# Refining a minibinder against a Moorella thermoacetica plasmid stabilization protein

The binder covered a patch of β-strands and loops, edged by a short stretch of helix, on a plasmid stabilization system protein from Moorella thermoacetica. This surface mixed hydrophobic side chains with several arginines, and the 94-residue minibinder met it with its third and fourth helices.

Target sequence: MNSDYKVVLSSQARKTLAKVDGNTRERLAGAIEGLRKYPPEGDIRALVGRPGQLRCRVGQWRIIFRQNRERCITEIGAILPRGEAYK

Starting binder: SEEEAVRALFSIVRNAKSADEARRGLTRLFDKYRDDPAAMAAVFAAMTAAVFALQFDGLGEGLSEEEKELIDEIPAIFHNLQEDWEEEQERRRQ

The two are predicted to dock like this:
């Protein structure tokens, strides 16, 4: 049974969405919409060593999130670029 | 050990004064423990818990805006190193 989870963005995630170009923001927002589902939709991997903490890949971007099933909340902890700015 | 690796992680994060310093310290950490999967798993878990604690659980209280900006950059540095490590482990299994 699907239910839409409420999304809560960290300060880091909000700042990142404000800084990226509109096309990238649209792609990330679309991906976040999929993370409102349980199980979450997208290119999802569990993070090593911590059940319940997940990574969604969106092109060169990674969304680090966790879901609280009791509260129906998806917490977006970070939106991180892969490689370009940190190589 | 797992405990040593986690202590080293937090020492690097606490003491870094720039993104470049953090990158160098984290790179050395990954080089030191790269062949110890239990230590790496502990480090990944600790870093991810810190990200959520700083963003949602109030642990960033009292940090200056400059300190918060540096703290915001460290997860990206860390996750890039982690993904490189994961890819390396995948290649070794072939």
């Amino acid at each position: 049974m699907n239910s839409d989870y409420k999304v809560v963005l960290s300060s880091q995630a909000r700042k990142t969405l404000a800084k990226v170009d509109g096309n990238t923001r649209e792609r990330l927002a679309g991906a976040i919409e999929g993370l409102r589902k349980y199980p979450p939709e997208g290119d999802i991997r569990a993070l090593v060593g911590r059940p319940g903490q997940l990574r969604c890949r969106v092109g060169q971007w990674r969304i680090i999130f966790r879901q609280n099933r009791e509260r129906c909340i998806t917490e977006i902890g970070a939106i991180l670029p892969r490689g370009e700015a940190y190589k | 050990s797992e405990e040593e690796a986690v202590r080293a992680l937090f020492s690097i994060v606490r003491n870094a004064k720039s993104a470049d310093e953090a990158r160098r310290g984290l790179t050395r950490l990954f080089d030191k423990y790269r062949d110890d999967p239990a230590a790496m798993a502990a480090v990944f878990a600790a870093m991810t818990a810190a990200v959520f604690a700083l963003q949602f659980d109030g642990l960033g209280e009292g940090l200056s805006e400059e300190e918060k900006e540096l703290i915001d950059e460290i997860p990206a540095i860390f996750h890039n190193l982690q993904e490189d490590w994961e890819e390396e482990q995948e290649r070794r299994r072939q």

All structures and changes in binding described here were computed, and none was checked by experiment. Replacements always refer to the binder.

## Step 1: V51→F

V51, in helix 3, rested against target G77. The prediction was that, should the binder carry V51→F, its affinity would hold roughly steady. The ring found no lasting contact, which may explain why the extra bulk added little. The starting design stayed.

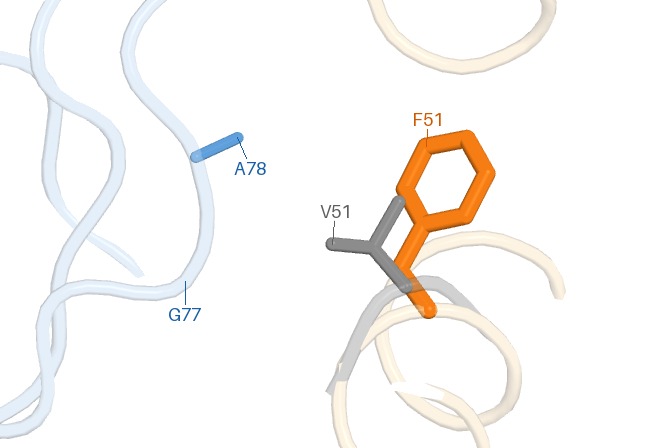
V51→F near target G77 and A78, with the old side chain gray, the new one orange and target residues blue, as in all the close-ups. Each close-up shows one of several predicted models, with close polar atoms joined by dashes; the description keeps to bonds found in a majority of the models.

## Step 2: F44→V/F52→Y/D84→Y

F44 touched target V48, F52 lay across target I64, F65, R66, E75 and G77, and D84 formed a salt bridge with target R82. Together, the replacements weakened predicted binding. The variant could not be placed reliably on the target. A smaller side chain at 44 or the missing charge at 84 might have contributed, but no single cause could be identified.

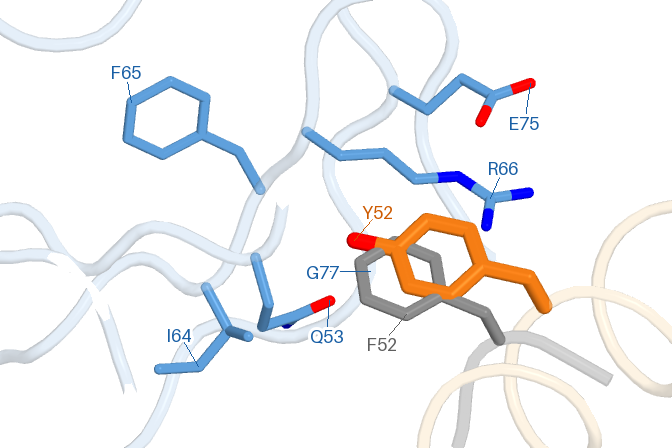
F52→Y among target Q53, I64, F65, R66, E75 and G77.

## Step 3: Q55→L/E73→Q

Q55 touched target S10 and hydrogen-bonded to the backbone of target S11, while E73 had no regular partner. When assessed, the variant was predicted to fall far short of the best design so far. Its position on the target was uncertain. Leucine may have suited this polar edge poorly, though E73→Q clouded that reading.

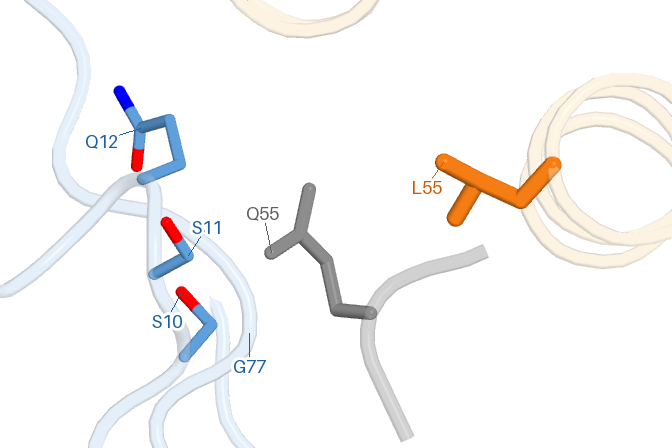
Q55→L near target S10, S11 and Q12, with the variant laid onto the earlier design's pose.

## Step 4: Q55→T/E73→V/A76→F

Alongside Q55 and the noncontacting E73, this step changed A76, which only grazed target L80 and P81. The replacements left the design a weaker binder in the prediction, with no dependable bound structure. Threonine might have been too short, or phenylalanine too bulky for its space.

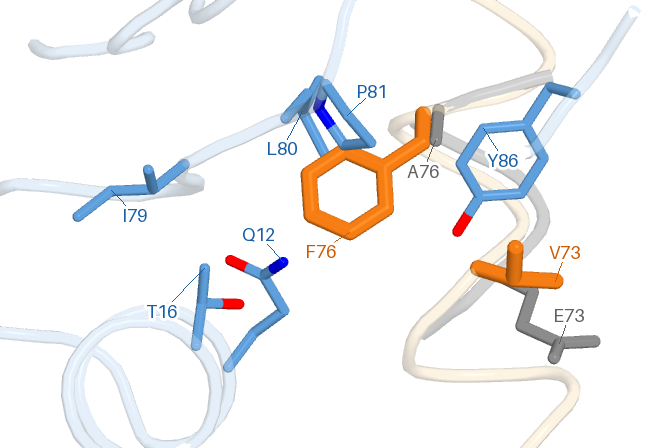
A76→F and E73→V near target Q12, L80, P81 and Y86, with the variant laid onto the earlier design's pose.

## Step 5: E83→W

E83, in helix 4, formed salt bridges with target R62 and R82. Introduced into the binder, E83→W gave a predicted affinity that was about the same. Tryptophan lay against target Q60, R62, P81 and R82, and binder A41 reached target V48. Broad ring contact plausibly made up for the lost charge pairing. The replacement was not kept.

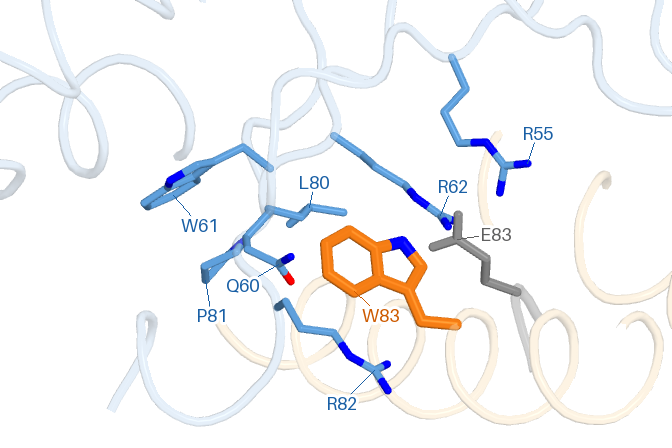
E83→W beside target Q60, R62, P81 and R82.

## Step 6: R23→Y/T48→L

R23, in helix 2, had no consistent contact, whereas T48 sat against target L47 and Q53. With both replacements, affinity was expected to fall sharply. No trustworthy pose emerged. Crowding by leucine at the interface was one possibility, but an effect of R23→Y could not be excluded.

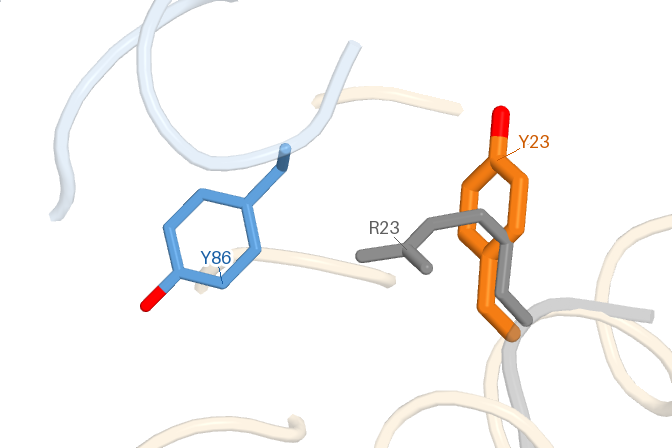
R23→Y and target Y86, with the variant laid onto the earlier design's pose.

## Step 7: Q55→R

Q55, the partner of target S10 and S11, was now changed alone. Q55→R weakened computed binding, and the complex was modelled without confidence. An added positive charge may have been unwelcome on such a basic surface.

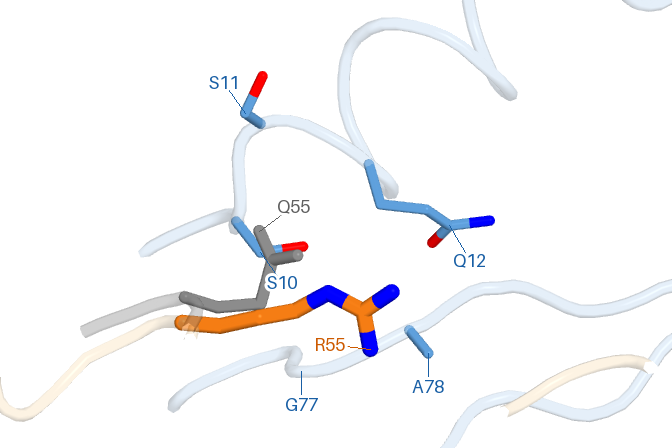
Q55→R near target S10, S11 and Q12.

## Step 8: A45→G/V51→F/H79→F

A45 touched target G49 and R50, V51 touched target G77, and H79 touched target L80. On assessment, this variant was predicted to outperform the best design so far by a wide margin, and all three replacements were carried forward.

F79 reached target I64 and A78 as well as L80, F51 met target G77, and G45 only brushed its neighbors. Elsewhere, binder A49 met target R50, binder Q82 hydrogen-bonded to the backbone of target V48, and binder T48 left target L47. A nonpolar ring at 79 filling a hydrophobic patch was a plausible explanation, especially as V51→F alone had changed little, but its share was not isolated.

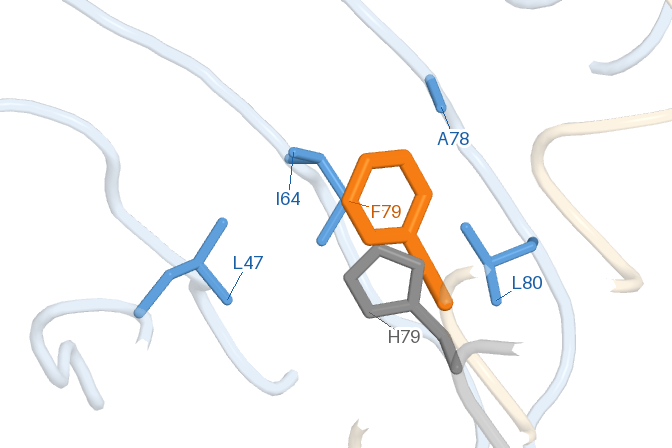
H79→F among target L47, I64, A78 and L80.

## Step 9: D72→N/E86→I

D72 touched target S11 and Q12, hydrogen-bonding to the serine, and formed a salt bridge with target K15. E86 touched target V48 and paired with target R55. The two replacements left a much weaker predicted binder. N72 kept only target Q12 and I86 only target V48, while the hydrogen bond from binder Q82 vanished. Removing acids that faced basic residues probably caused the drop.

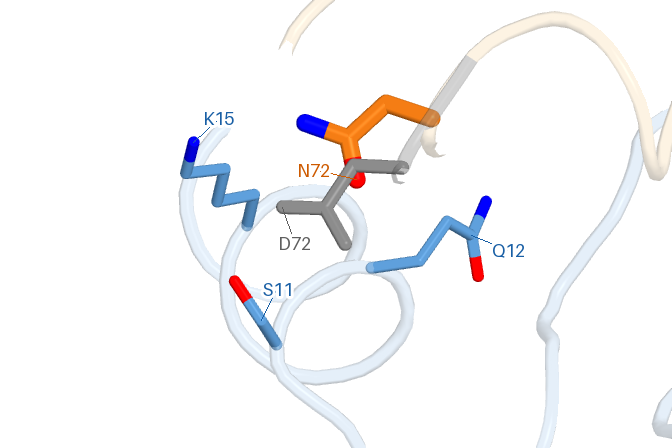
D72→N beside target S11, Q12 and K15.

## Step 10: A49→D/F52→Y

A49 rested against target R50, and F52 covered the target strands around I64, R66 and E75. Introduced together, the replacements gave an improved predicted affinity, and both were kept.

D49 formed a salt bridge with target R50. Y52 hydrogen-bonded to target Q53 and stayed against R66, E75 and G77, though it left I64 and F65. Binder F79 also reached target L47. Either new polar interaction could have helped, and the result suggested that the loss in step 2 need not have come from F52→Y.

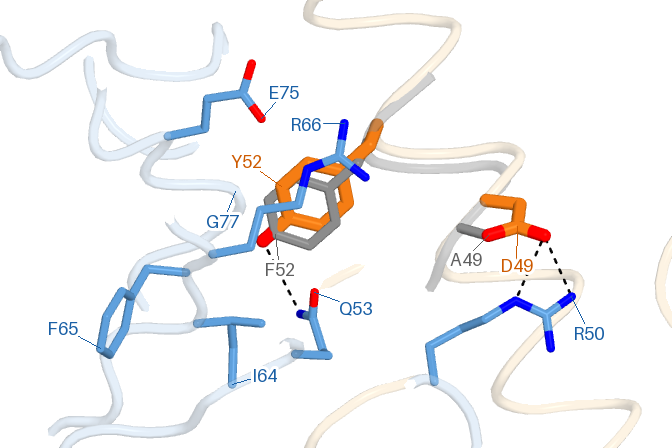
F52→Y and A49→D near target R50, Q53, R66 and E75.

## Step 11: Q55→Y

Q55 still touched target S10 and bonded to the backbone of target S11. Should the binder carry Q55→Y, the model predicted, its affinity would rise, and this variant became the best design so far.

Y55 stayed against target S10 but gave up the hydrogen bond. Binder Y52 gained one to the backbone of target R66, and binder F51 left target G77. That lost bond was evidently dispensable here; a broad, uncharged ring may have seated helix 3 better.

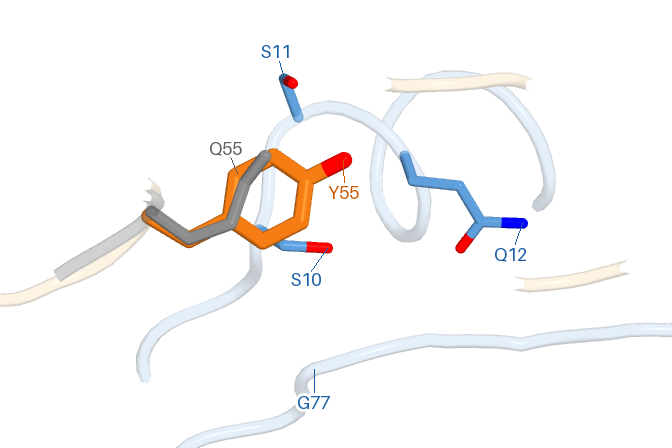
Q55→Y near target S10, S11 and Q12.

## Step 12: T48→S/A76→L

T48 lay against target R50 and Q53, and A76 against target Y86. The pair weakened predicted binding. S48 hydrogen-bonded to target Q53, while L76 met target Q12 instead of Y86. Binder F51 gained contacts, but binder D72 loosened from target S11 and K15, and binder P75 from target Q12. The larger leucine may have nudged helix 4 aside, although T48→S also gave up packing.

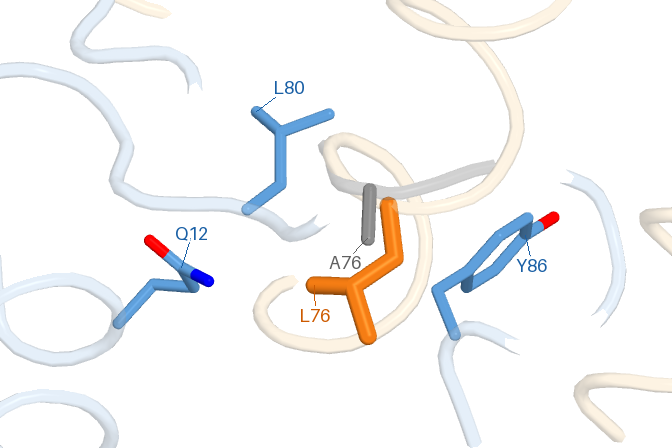
A76→L near target Q12, L80 and Y86.

## Step 13: F44→M/P75→D

F44 touched target V48, and P75 touched target Q12. The assessed variant fell far below the best design so far in predicted binding. M44 kept its partner, but D75 sat against target L80, a hydrophobic neighbor ill suited to a charge. Binder Y52 and D72 lost their hydrogen bonds, suggesting a wider shift that new contacts from binder Y55 and F79 did not offset.

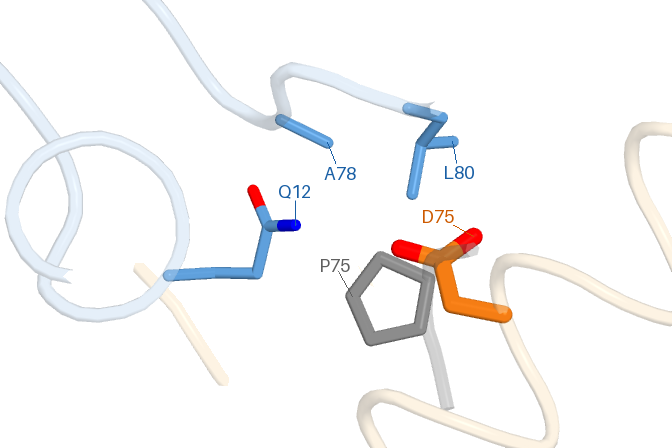
P75→D near target Q12, A78 and L80.

## Step 14: Q82→R

Binder Q82 hydrogen-bonded to the backbone of target V48. Q82→R left the design a far weaker binder by prediction. Arginine kept that bond and also touched target L47, but binder D49 lost packing against target R50, and binder Y52 lost contact with target E75 and its bond to the R66 backbone. A positive charge near target R55 may have unsettled the interface.

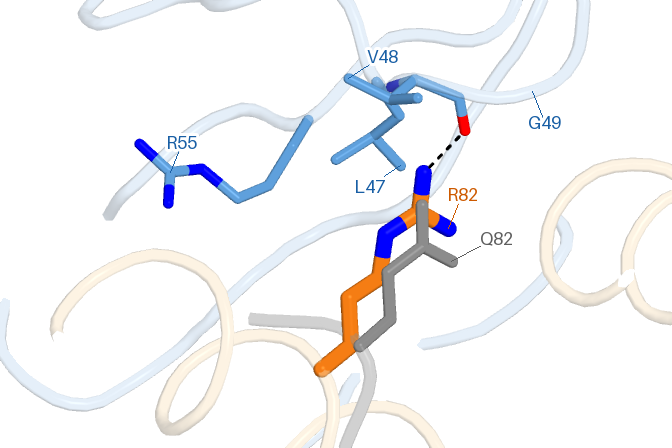
Q82→R near target L47, V48, G49 and R55.

## Step 15: A76→P/F79→Y/E83→K

A76 touched target Y86, F79 sat among target L47, I64, A78 and L80, and E83 by now paired with target R55, R57, R62 and R82. Introduced into the binder, these replacements severely compromised predicted affinity.

P76 and K83 had no lasting partners, and Y79 retained only target L47. Each offered a possible cause: proline can distort a helix, a hydroxyl is costly to bury among hydrophobic groups, and lysine is repelled by arginines.

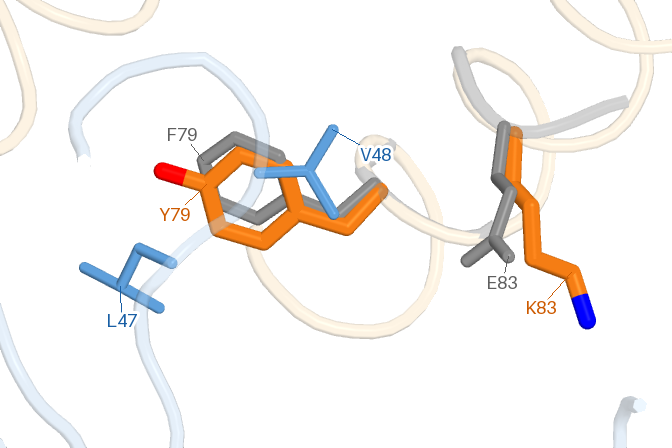
F79→Y and E83→K with target L47 and V48, the old binder laid onto the new pose.

## Step 16: F44→M/Y52→F/A76→L

F44 touched target V48, Y52 hydrogen-bonded to target Q53 and the R66 backbone, and A76 touched target Y86. With these replacements, affinity was expected to fall. M44 held its contact, F52 traded the hydrogen bonds for packing against target I64 and F65, and L76 moved to target P81. Binder P75, F79 and Q82 each lost a contact, so a displaced helix 4 may have mattered as well as the missing hydroxyl.

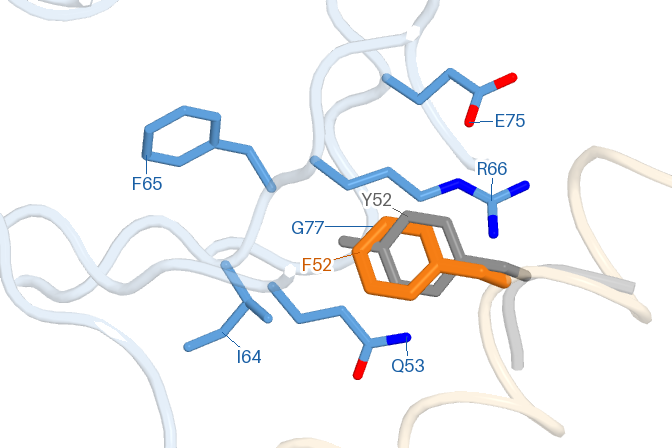
Y52→F among target Q53, I64, F65, R66, E75 and G77.

## Step 17: T48→S/Y52→F/A76→L

T48 lay against target R50 and Q53, with Y52 and A76 placed as before. This combination weakened computed binding. S48 and binder D49 bonded to target Q53, F52 made only packing contacts, and L76 touched target P81 and Y86. As in steps 12 and 16, binder P75 lost target Q12. A76→L was common to all three, making it a suspect, though it was never tried alone.

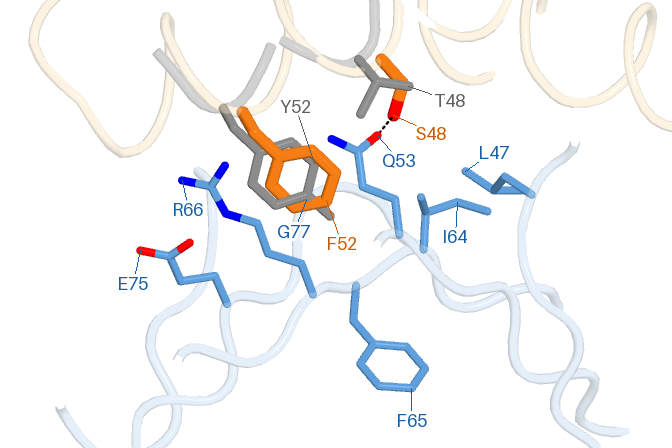
Y52→F and T48→S near target L47, Q53, I64 and R66.

## Step 18: Y55→E

Y55 rested against target S10. When assessed, Y55→E was predicted to underperform the best design so far. Glutamate kept that contact and restored the hydrogen bond to the target S11 backbone, while binder Y52 lost target E75. As in step 11, the ring seemed to be worth more than the bond.

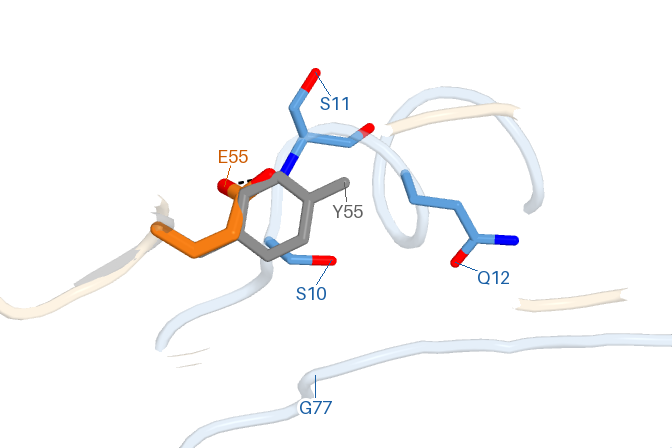
Y55→E near target S10, S11 and Q12.

## Step 19: D57→E

D57, in helix 3, only skimmed target R66. D57→E left a binder predicted to be about equally good. The longer side chain formed a salt bridge with target R66, but such a pair at the rim may earn little when water competes for both charges. The replacement was not kept.

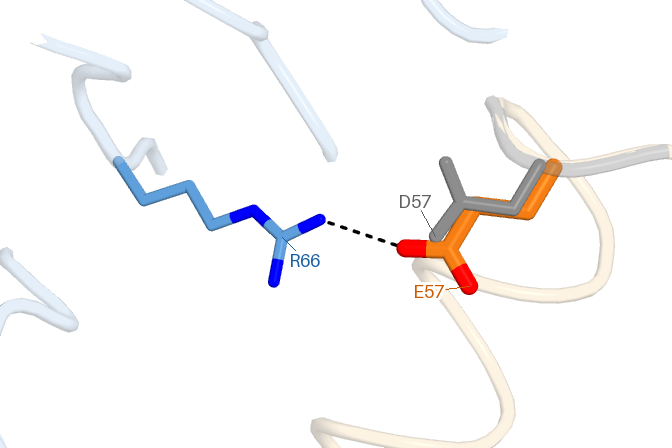
D57→E beside target R66.

## The final design

The best design overall came from step 11 and carried A45→G/A49→D/V51→F/F52→Y/Q55→Y/H79→F. It was predicted to bind far better than the starting design, with a confidently modelled interface.

Final binder: SEEEAVRALFSIVRNAKSADEARRGLTRLFDKYRDDPAAMAAVFGAMTDAFYALYFDGLGEGLSEEEKELIDEIPAIFFNLQEDWEEEQERRRQ

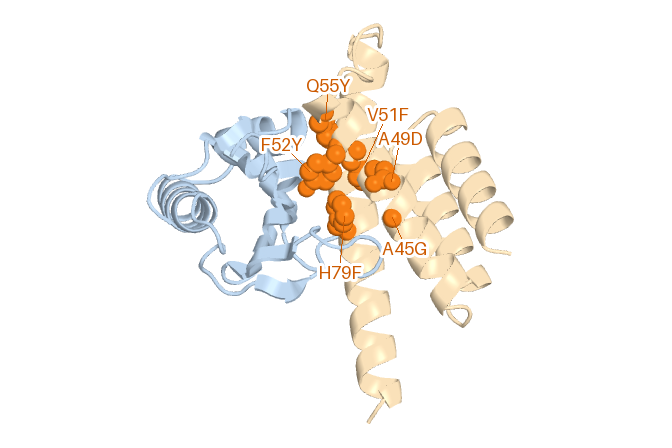
The whole final complex, with the target pale blue, the binder pale orange and the side chains that differ from the start shown as orange spheres.

## What the predictions favor against this target

At the center, the predictions favored aromatic side chains on the binder: F79 in the patch formed by target L47, I64, A78 and L80, Y52 bonding to target Q53 and R66, and Y55 against target S10. Binder F56, covering target V8 to S10 and E75 to G77, was never varied, and binder F44 stayed against target V48.

Around these, the favored design set acids against the target's bases: D49 against R50, D72 against K15, E86 against R55, and E83, D84 and E87 toward the arginines around R82. Neutral binder N80 and Q82 hydrogen-bonded to the backbone of target loops. Not every salt bridge counted, since tryptophan could stand in at 83 in the starting design and an extra pair at 57 changed little.

The predictions argued against arginine at binder positions 55 and 82, and against trading Y55 for glutamate. Less certainly, because the replacements came in groups, they discouraged removing the acids at 72 and 86, placing lysine at 83, making 79 more polar, charging 75, or replacing T48 or the small A76.